# Interface mutations in a minibinder against DinB

The target is the damage-inducible protein DinB from an Actinomycetota bacterium, and the sequence used may be one domain of it. The site spans helices, a short stretch of strand and neighboring loops, and mixes aromatic side chains with charged ones. All structures and effects on binding described here come from computation, not from measurement.

Target sequence: MISVERLLKHMAWANQKVYSAAENLPDEAFGAYIVNPEWTVARILEHIVGGATWYVNRLEIEKWKEIPTPKSGADVRVLKTMLADFDAKILSAVKHGEGKITGKYDGKDITRERSTIISQAVHHATEHRAQLIDALEFKGYKVIRFIADATWTSPKEFTCHQITR

Starting design, a 77-residue minibinder: MNAILKFLIDILRKTKDPEVILETIKTLRDALRSGALKGITYDDRTQARRAAYKAVQKNGDDDADEEFMIDMFDVFQ

Modelled complex:
């Protein structure tokens, strides 16, 4: 049986790899987009971290934090650090086991499974990492797609066979 | 920016009353969900989200905080 802990470690690893690559982008890359000019590389980077802090909040760990829109690799380094912290908090929440979380909405209690929130966090990060990589590649920035989890038994890093032309 | 959206954002920036904050966030939610506001961009949603966040942090109560968090993914993103 595949553990939720392993899925969260894979998410955290993949997030760090992508943000480490984004730290090295020239400033002009942060304005890149495919079709919708609202969904720039900068906005996708902000949005991944924004999702992470939202899931940390929904797991009752801490309040949501406003995420700045990055303009440079130095800004991405800040986001990378924030994302590592949020991913670690989501992982630590697995130790609380199965259960429900009840919050209020318009004066009414709304109950959700903890596992639903954790599952959403993994899917959200994965979908937007793919979106980010596509936007970068569309504008000619080479990015490695990660298809392996660094927490697997192999000590060697994996390179995605993303390199085309 | 849509004039109604600008008006609601200006309320969030000026008010210190947590009940006004709560009701303004609910009004933003309903207006954005209905599609009644035309020409709303991602930047407009971001400005609304940031104005709501600052208002809740400075002057919100538990009800306003929870309403903001519920709506963050549905309408402010």
């Amino acid at each position: 049986m595949i553990s939720v802990e392993r899925l969260l470690k894979h998410m955290a690893w993949a997030n760090q790899k992508v943000y480490s690559a984004a730290e090295n982008l020239p400033d002009e890359a942060f304005g890149a987009y495919i079709v919708n000019p609202e969904w720039t590389v900068a906005r996708i980077l902000e949005h991944i971290v924004g999702g992470a802090t939202w899931y940390v909040n929904r797991l009752e760990i801490e309040k949501w934090k406003e995420i700045p829109t990055p303009k440079s690799g130095a800004d991405v380094r800040v986001l990378k650090t924030m994302l590592a912290d949020f991913d670690a908090k989501i992982l630590s929440a697995v130790k609380h086991g199965e259960g429900k979380i009840t919050g209020k909405y318009d004066g009414k209690d709304i109950t959700r499974e903890r596992s639903t929130i954790i599952s959403q966090a993994v899917h959200h990060a994965t979908e937007h990492r793919a979106q980010l990589i596509d936007a970068l590649e569309f504008k000619g920035y080479k990015v490695i797609r990660f298809i392996a989890d660094a927490t697997w038994t192999s000590p060697k890093e994996f390179t995605c066979h993303q390199i085309t032309r | 920016m849509n004039a109604i959206l600008k008006f609601l954002i200006d309320i969030l920036r000026k008010t210190k009353d947590p009940e006004v904050i709560l009701e303004t966030i609910k009004t933003l939610r309903d207006a954005l969900r209905s599609g009644a506001l035309k020409g709303i961009t991602y930047d407009d949603r971001t400005q609304a989200r940031r104005a709501a966040y600052k208002a809740v942090q400075k002057n919100g109560d538990d009800d306003a905080d929870e309403e903001f968090m519920i709506d963050m993914f549905d309408v402010f993103q």

The binder meets the site mainly through helices 3 and 4. On helix 3, R49 and R50 form salt bridges with target E46 and E66, while D43 pairs with target R43. Helix 4 lays F68, M69, M72 and F73 over the surface around target W54 and W64. Each mutant is made from and compared with the working design, the best design so far, which is initially the starting sequence.

## Helix 3 and the polar side of helix 4

The first mutant combines Y42M and I70N. Binder Y42 rests against target E38, W39 and R43, with a backbone hydrogen bond to E38, and binder I70 lies against target K104 and Y105. Predicted affinity increases, and both mutations enter the working design. M42 keeps the contacts of the tyrosine, while N70 stays against target Y105 and hydrogen bonds to the backbone of target K104. An amide may suit that accessible backbone better than a hydrocarbon, but this mutant does not separate the two effects.

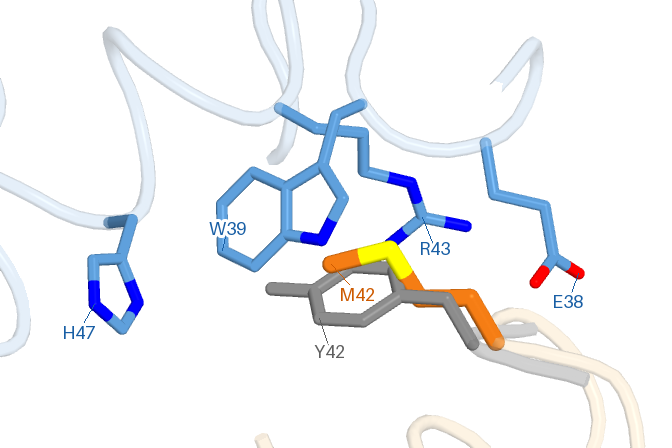
Y42M near target E38, W39 and R43, with the old side chain in gray, the new one in orange and target residues in blue. Here and below, any dashes link polar atoms that lie close in one sampled model; the text goes by what most predictions agree on, which may be fewer bonds.

M42K puts a charge in place of the methionine lying against target E38, W39 and R43. The result is a decrease in predicted affinity, so M42 stays. The complex cannot be modelled reliably, leaving the contacts of lysine unknown. A positive charge may be poorly tolerated beside target R43, even with target E38 nearby.

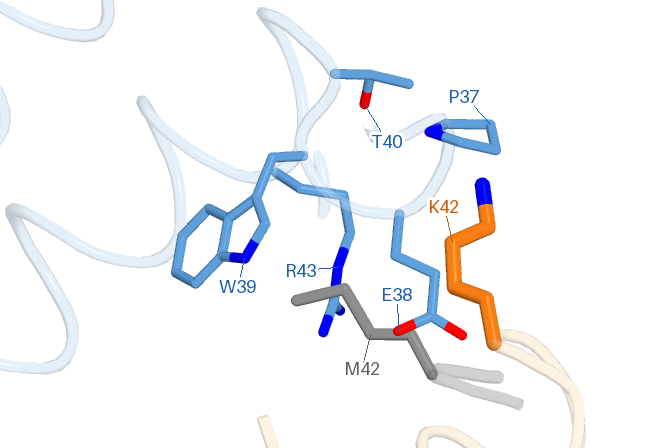
M42K beside target E38, W39 and R43.

R50K and E66N alter charged positions on both helices. Binder R50 forms salt bridges with target E46 and E66, and binder E66 pairs with target R58 and hydrogen bonds to the backbone of target K104. Predicted affinity is essentially unchanged, and neither mutation is kept. K50 rests on target E66 without the salt bridges, and binder N66 only grazes target K104. The lost contacts do not explain the neutral result, though surface salt bridges often contribute little because water competes for the charges.

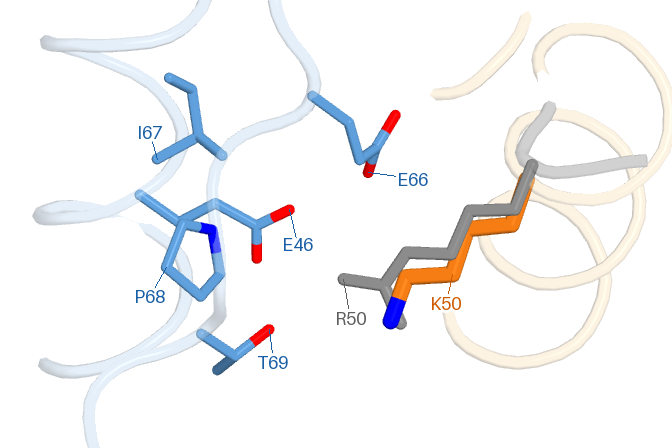
R50K with target E46, E66, I67 and T69.

## The aromatic face of helix 4 and the helix 2 edge

In the mutant E66Y with F73H, tyrosine replaces the binder glutamate that reaches target R58 and K104, and histidine replaces a phenyl ring seated against target H47, G51 and W54. Predicted affinity decreases sharply, and the working design stands. No dependable placement of the binder emerges. A more polar ring at position 73, added bulk at binder position 66, or both could be responsible.

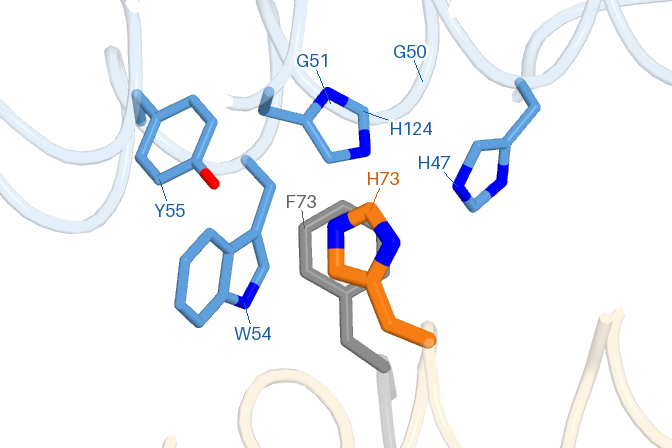
F73H among target H47, G51, W54 and H124.

R29E and F73E both introduce glutamate. Binder R29, on helix 2, forms a salt bridge with target D106 in the working design, and F73 covers target H47, G51 and W54. The pair decreases predicted affinity and is set aside. The modelled arrangement is uncertain, but either mutation could plausibly cost something: E29 would face another acid, and E73 would bring a charge onto a largely nonpolar surface.

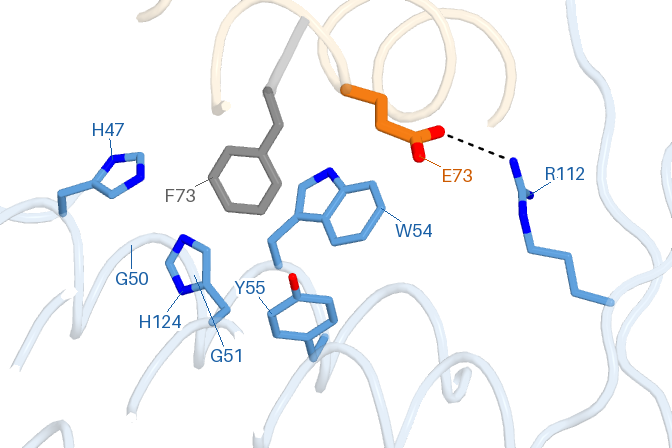
F73E near target H47, G51, W54 and R112.

R29Y alone exchanges the arginine paired with target D106 for a neutral aromatic residue. A large decrease in predicted affinity follows, and R29 is retained. The model gives no trustworthy view of the new contacts. Tyrosine cannot form the salt bridge, which suggests that this charge pair helps to hold helix 2 against the target.

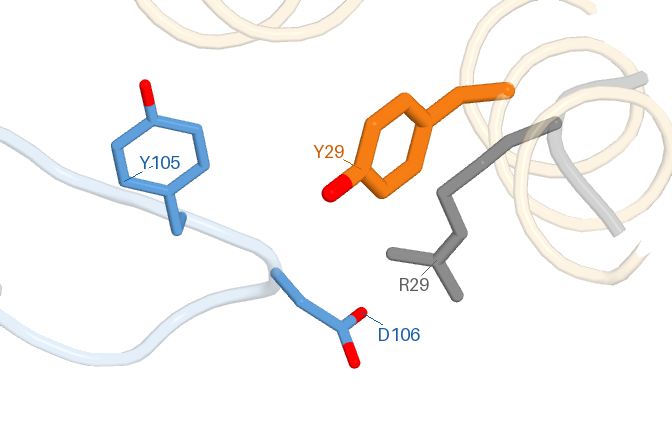
R29Y beside target Y105 and D106.

F68W enlarges the binder ring that leans on target W64. Predicted affinity decreases, so phenylalanine remains. Where this mutant sits on the target is unresolved. One possibility is that the larger indole does not fit the space beside target W64.

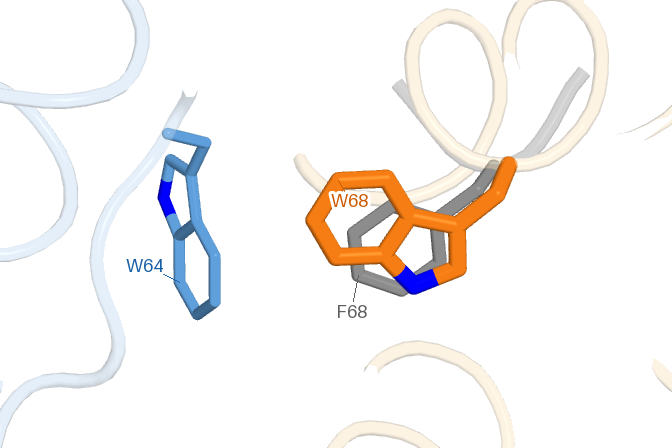
F68W next to target W64.

## The loop between helices 1 and 2

D17S changes a binder loop residue that has no persistent contact with the target. Here predicted affinity increases, and S17 joins the working design. Serine makes no lasting contact either, so the interface does not explain the gain. An indirect effect on loop shape or overall charge is possible.

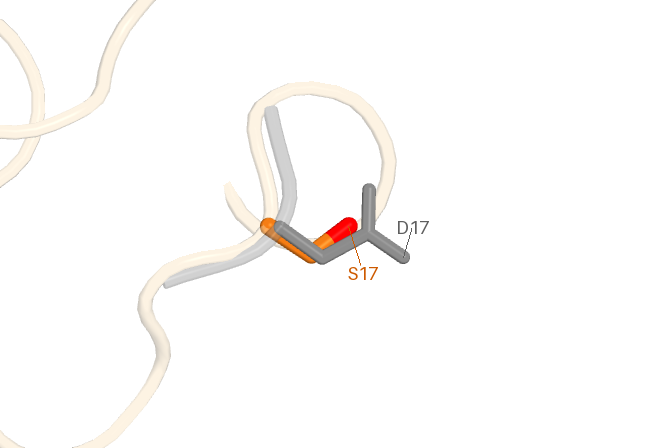
D17S in a binder loop, with no target residue close enough to be drawn.

## The surface around target W54, H47 and W39

F73G removes the binder side chain that lies against target H47, G51 and W54. This decreases predicted affinity, and F73 stays. Glycine only brushes target W54. Because the mutation is made alone, it supports a contribution from the phenylalanine, probably through nonpolar packing, although glycine may also loosen the helix.

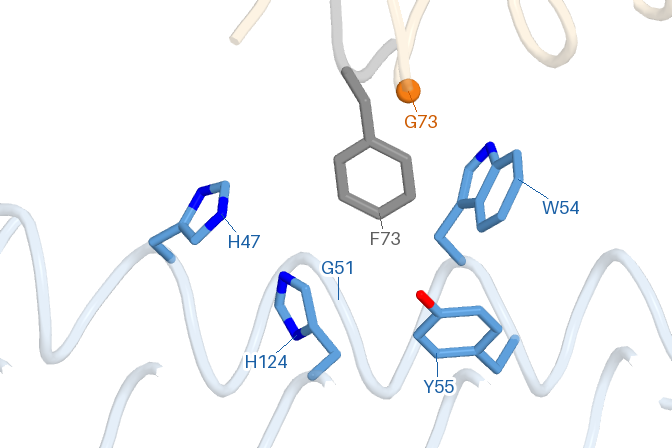
F73G with target H47, G51 and W54.

M69V and M72L replace flexible methionines with branched side chains. Binder M69 touches target W54, N57, R58 and W64, with a backbone hydrogen bond to W54, and binder M72 contacts both tryptophans. Predicted affinity increases, and the pair is carried forward.

V69 keeps the hydrogen bond and packing with target W54 but reaches less of the surface, while L72 still meets target W54 and W64. Elsewhere, binder Y53 gains contact with target K65, binder E66 stops resting on target K104, and binder E67 is no longer close to the like charge of target D106. Less mobile side chains or reduced repulsion could underlie the gain, which cannot be assigned to either mutation alone.

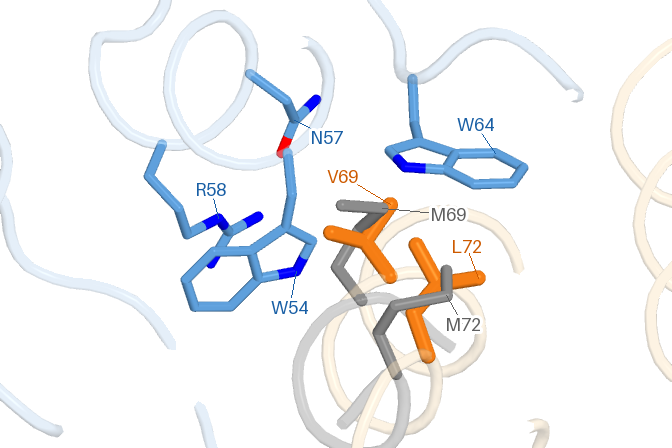
M69V and M72L beside target W54, N57, R58 and W64.

M42Y with F73D restores the starting tyrosine where methionine meets target E38, W39 and R43, and puts an acid in place of the ring on target H47, G51 and W54. The mutant shows a decrease in predicted affinity and is not adopted. Y42 keeps the contacts with target E38 and R43 but misses W39, and D73 has no stable partner. Binder E66 again rests on target K104, and binder E67 returns to the vicinity of target D106. Lost packing at either mutated position is a likely cause.

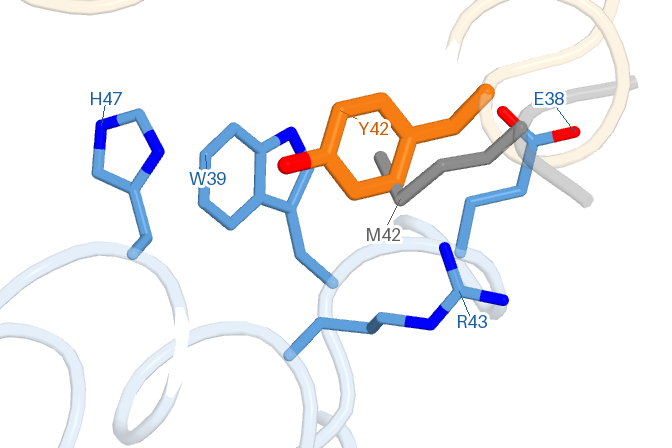
M42Y near target E38, W39, R43 and H47.

D71F and Q77H lie toward the binder's C terminus. D71 has no regular contact with the target, whereas Q77 touches target W39 and H47 and hydrogen bonds to the latter. Predicted affinity increases greatly, and both mutations become part of the working design.

F71 also lacks a lasting contact, and H77 only skims target H124. Further away, binder R49 gains packing against target W64 and a hydrogen bond to the backbone of target I67, and binder E66 settles against target K104. Binder F73 loses its contacts with target H47 and G51. The new side chains' own contacts do not account for the gain, which may instead reflect a shift in how the binder sits. Their separate contributions are unknown.

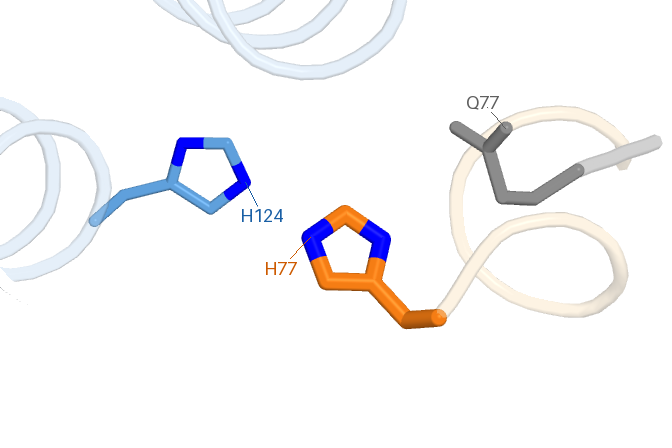
Q77H near target H124, with the old binder laid onto the new pose.

## Helices 1 and 2 at the margin of the interface

I4L, in helix 1, and E19K, in helix 2, change binder residues that do not consistently touch the target. Together they decrease predicted affinity, and neither is kept. The new residues also stay clear of the interface, so contacts offer no explanation. Altered helix packing or the charge reversal may act indirectly.

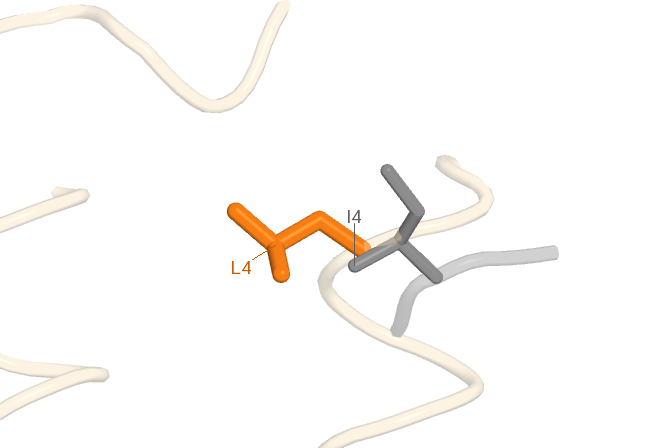
I4L in the binder, with no target residue near enough to be shown.

D30N neutralizes a helix 2 aspartate that has no steady partner on the target. Predicted affinity stays about the same, and the working design keeps D30. N30 likewise makes no sustained contact. Binder R33 gains a salt bridge with target D106, which shows that an added contact need not improve the prediction.

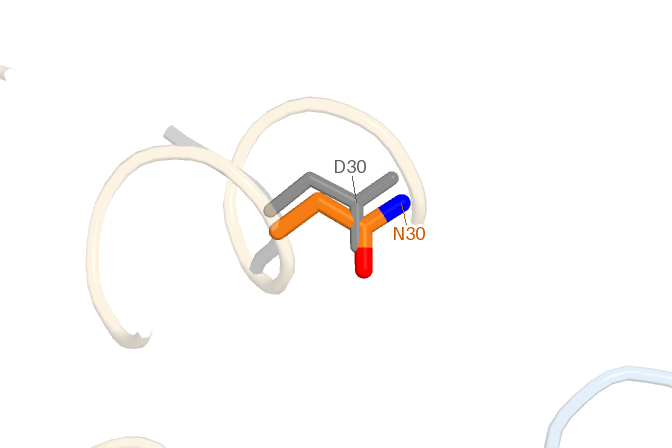
D30N in the binder, with no target residue within drawing distance.

## The charged contacts and the start of helix 3

R29Q and R49S replace arginines with neutral polar residues. Binder R29 pairs with target D106, while binder R49 bridges target E46 and E66, lies against target W64 and hydrogen bonds to the backbone of target I67. Predicted affinity decreases steeply, and both arginines stay. The modelled complex is too uncertain to give new contacts. Loss of charge pairing is the likely reason, in line with R29Y, but the share due to R49S is not isolated.

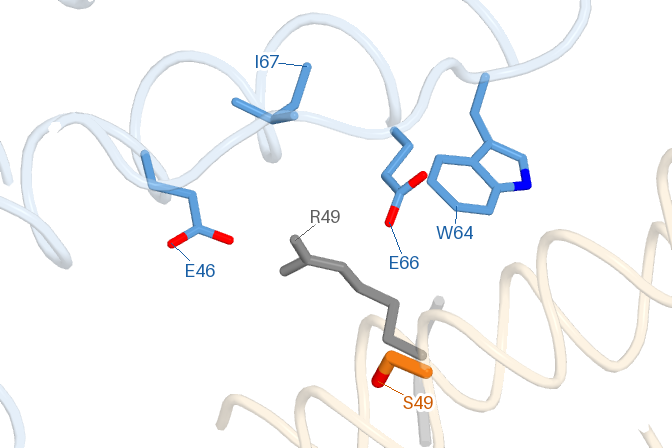
R49S with target E46, W64, E66 and I67.

M42Y, now on its own, replaces the methionine resting against target E38, W39 and R43. Predicted affinity decreases, and M42 is retained. Tyrosine keeps the backbone hydrogen bond and the packing with target E38 and R43, but again misses target W39. Binder R45 gains a salt bridge with target E38, while binder T46 loses its hydrogen bond to target R43 and binder R50 its salt bridge with target E46. Taken with M42K, this suggests that the position favors a flexible, uncharged side chain over a rigid ring or a positive charge.

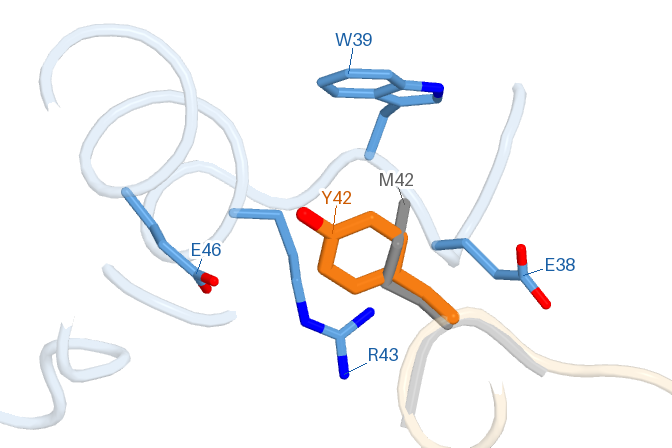
M42Y beside target E38, W39, R43 and E46.

## The interface as a whole

The best design overall carries D17S, Y42M, M69V, I70N, D71F, M72L and Q77H. Its predicted affinity is far higher than that of the starting design, and its interface is modelled with confidence.

Final design: MNAILKFLIDILRKTKSPEVILETIKTLRDALRSGALKGITMDDRTQARRAAYKAVQKNGDDDADEEFVNFLFDVFH

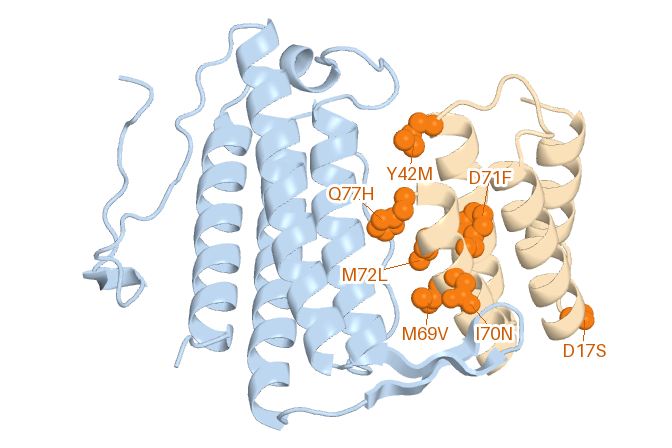
The final complex, with the target in pale blue, the binder in pale orange and side chains that differ from the start as orange spheres.

The predictions favor a binder that covers target W54 and W64 with nonpolar side chains, here F68, V69, L72 and F73, with Y53 alongside. Size seems to matter, since phenylalanine is preferred to tryptophan at binder position 68. Every mutant replacing F73 has lower predicted affinity, although only glycine is tested alone. Binder S17 and the pair F71 and H77 are also favored, for reasons their own contacts do not reveal.

Around this patch, the predictions favor arginines facing the target's acids: binder R29 at target D106 and, less directly tested, binder R49 at target E46 and E66. The salt bridges of binder R50 and E66 appear more dispensable. Methionine at binder position 42 suits the surface of target E38, W39 and R43, and binder N70, never tested alone, offers a hydrogen bond to the backbone of target K104. On the computed evidence, the changes to avoid are removing the positive charge at binder position 29, placing lysine or tyrosine at 42, enlarging the ring at 68, and trading the phenylalanine at 73 for glycine or a polar residue.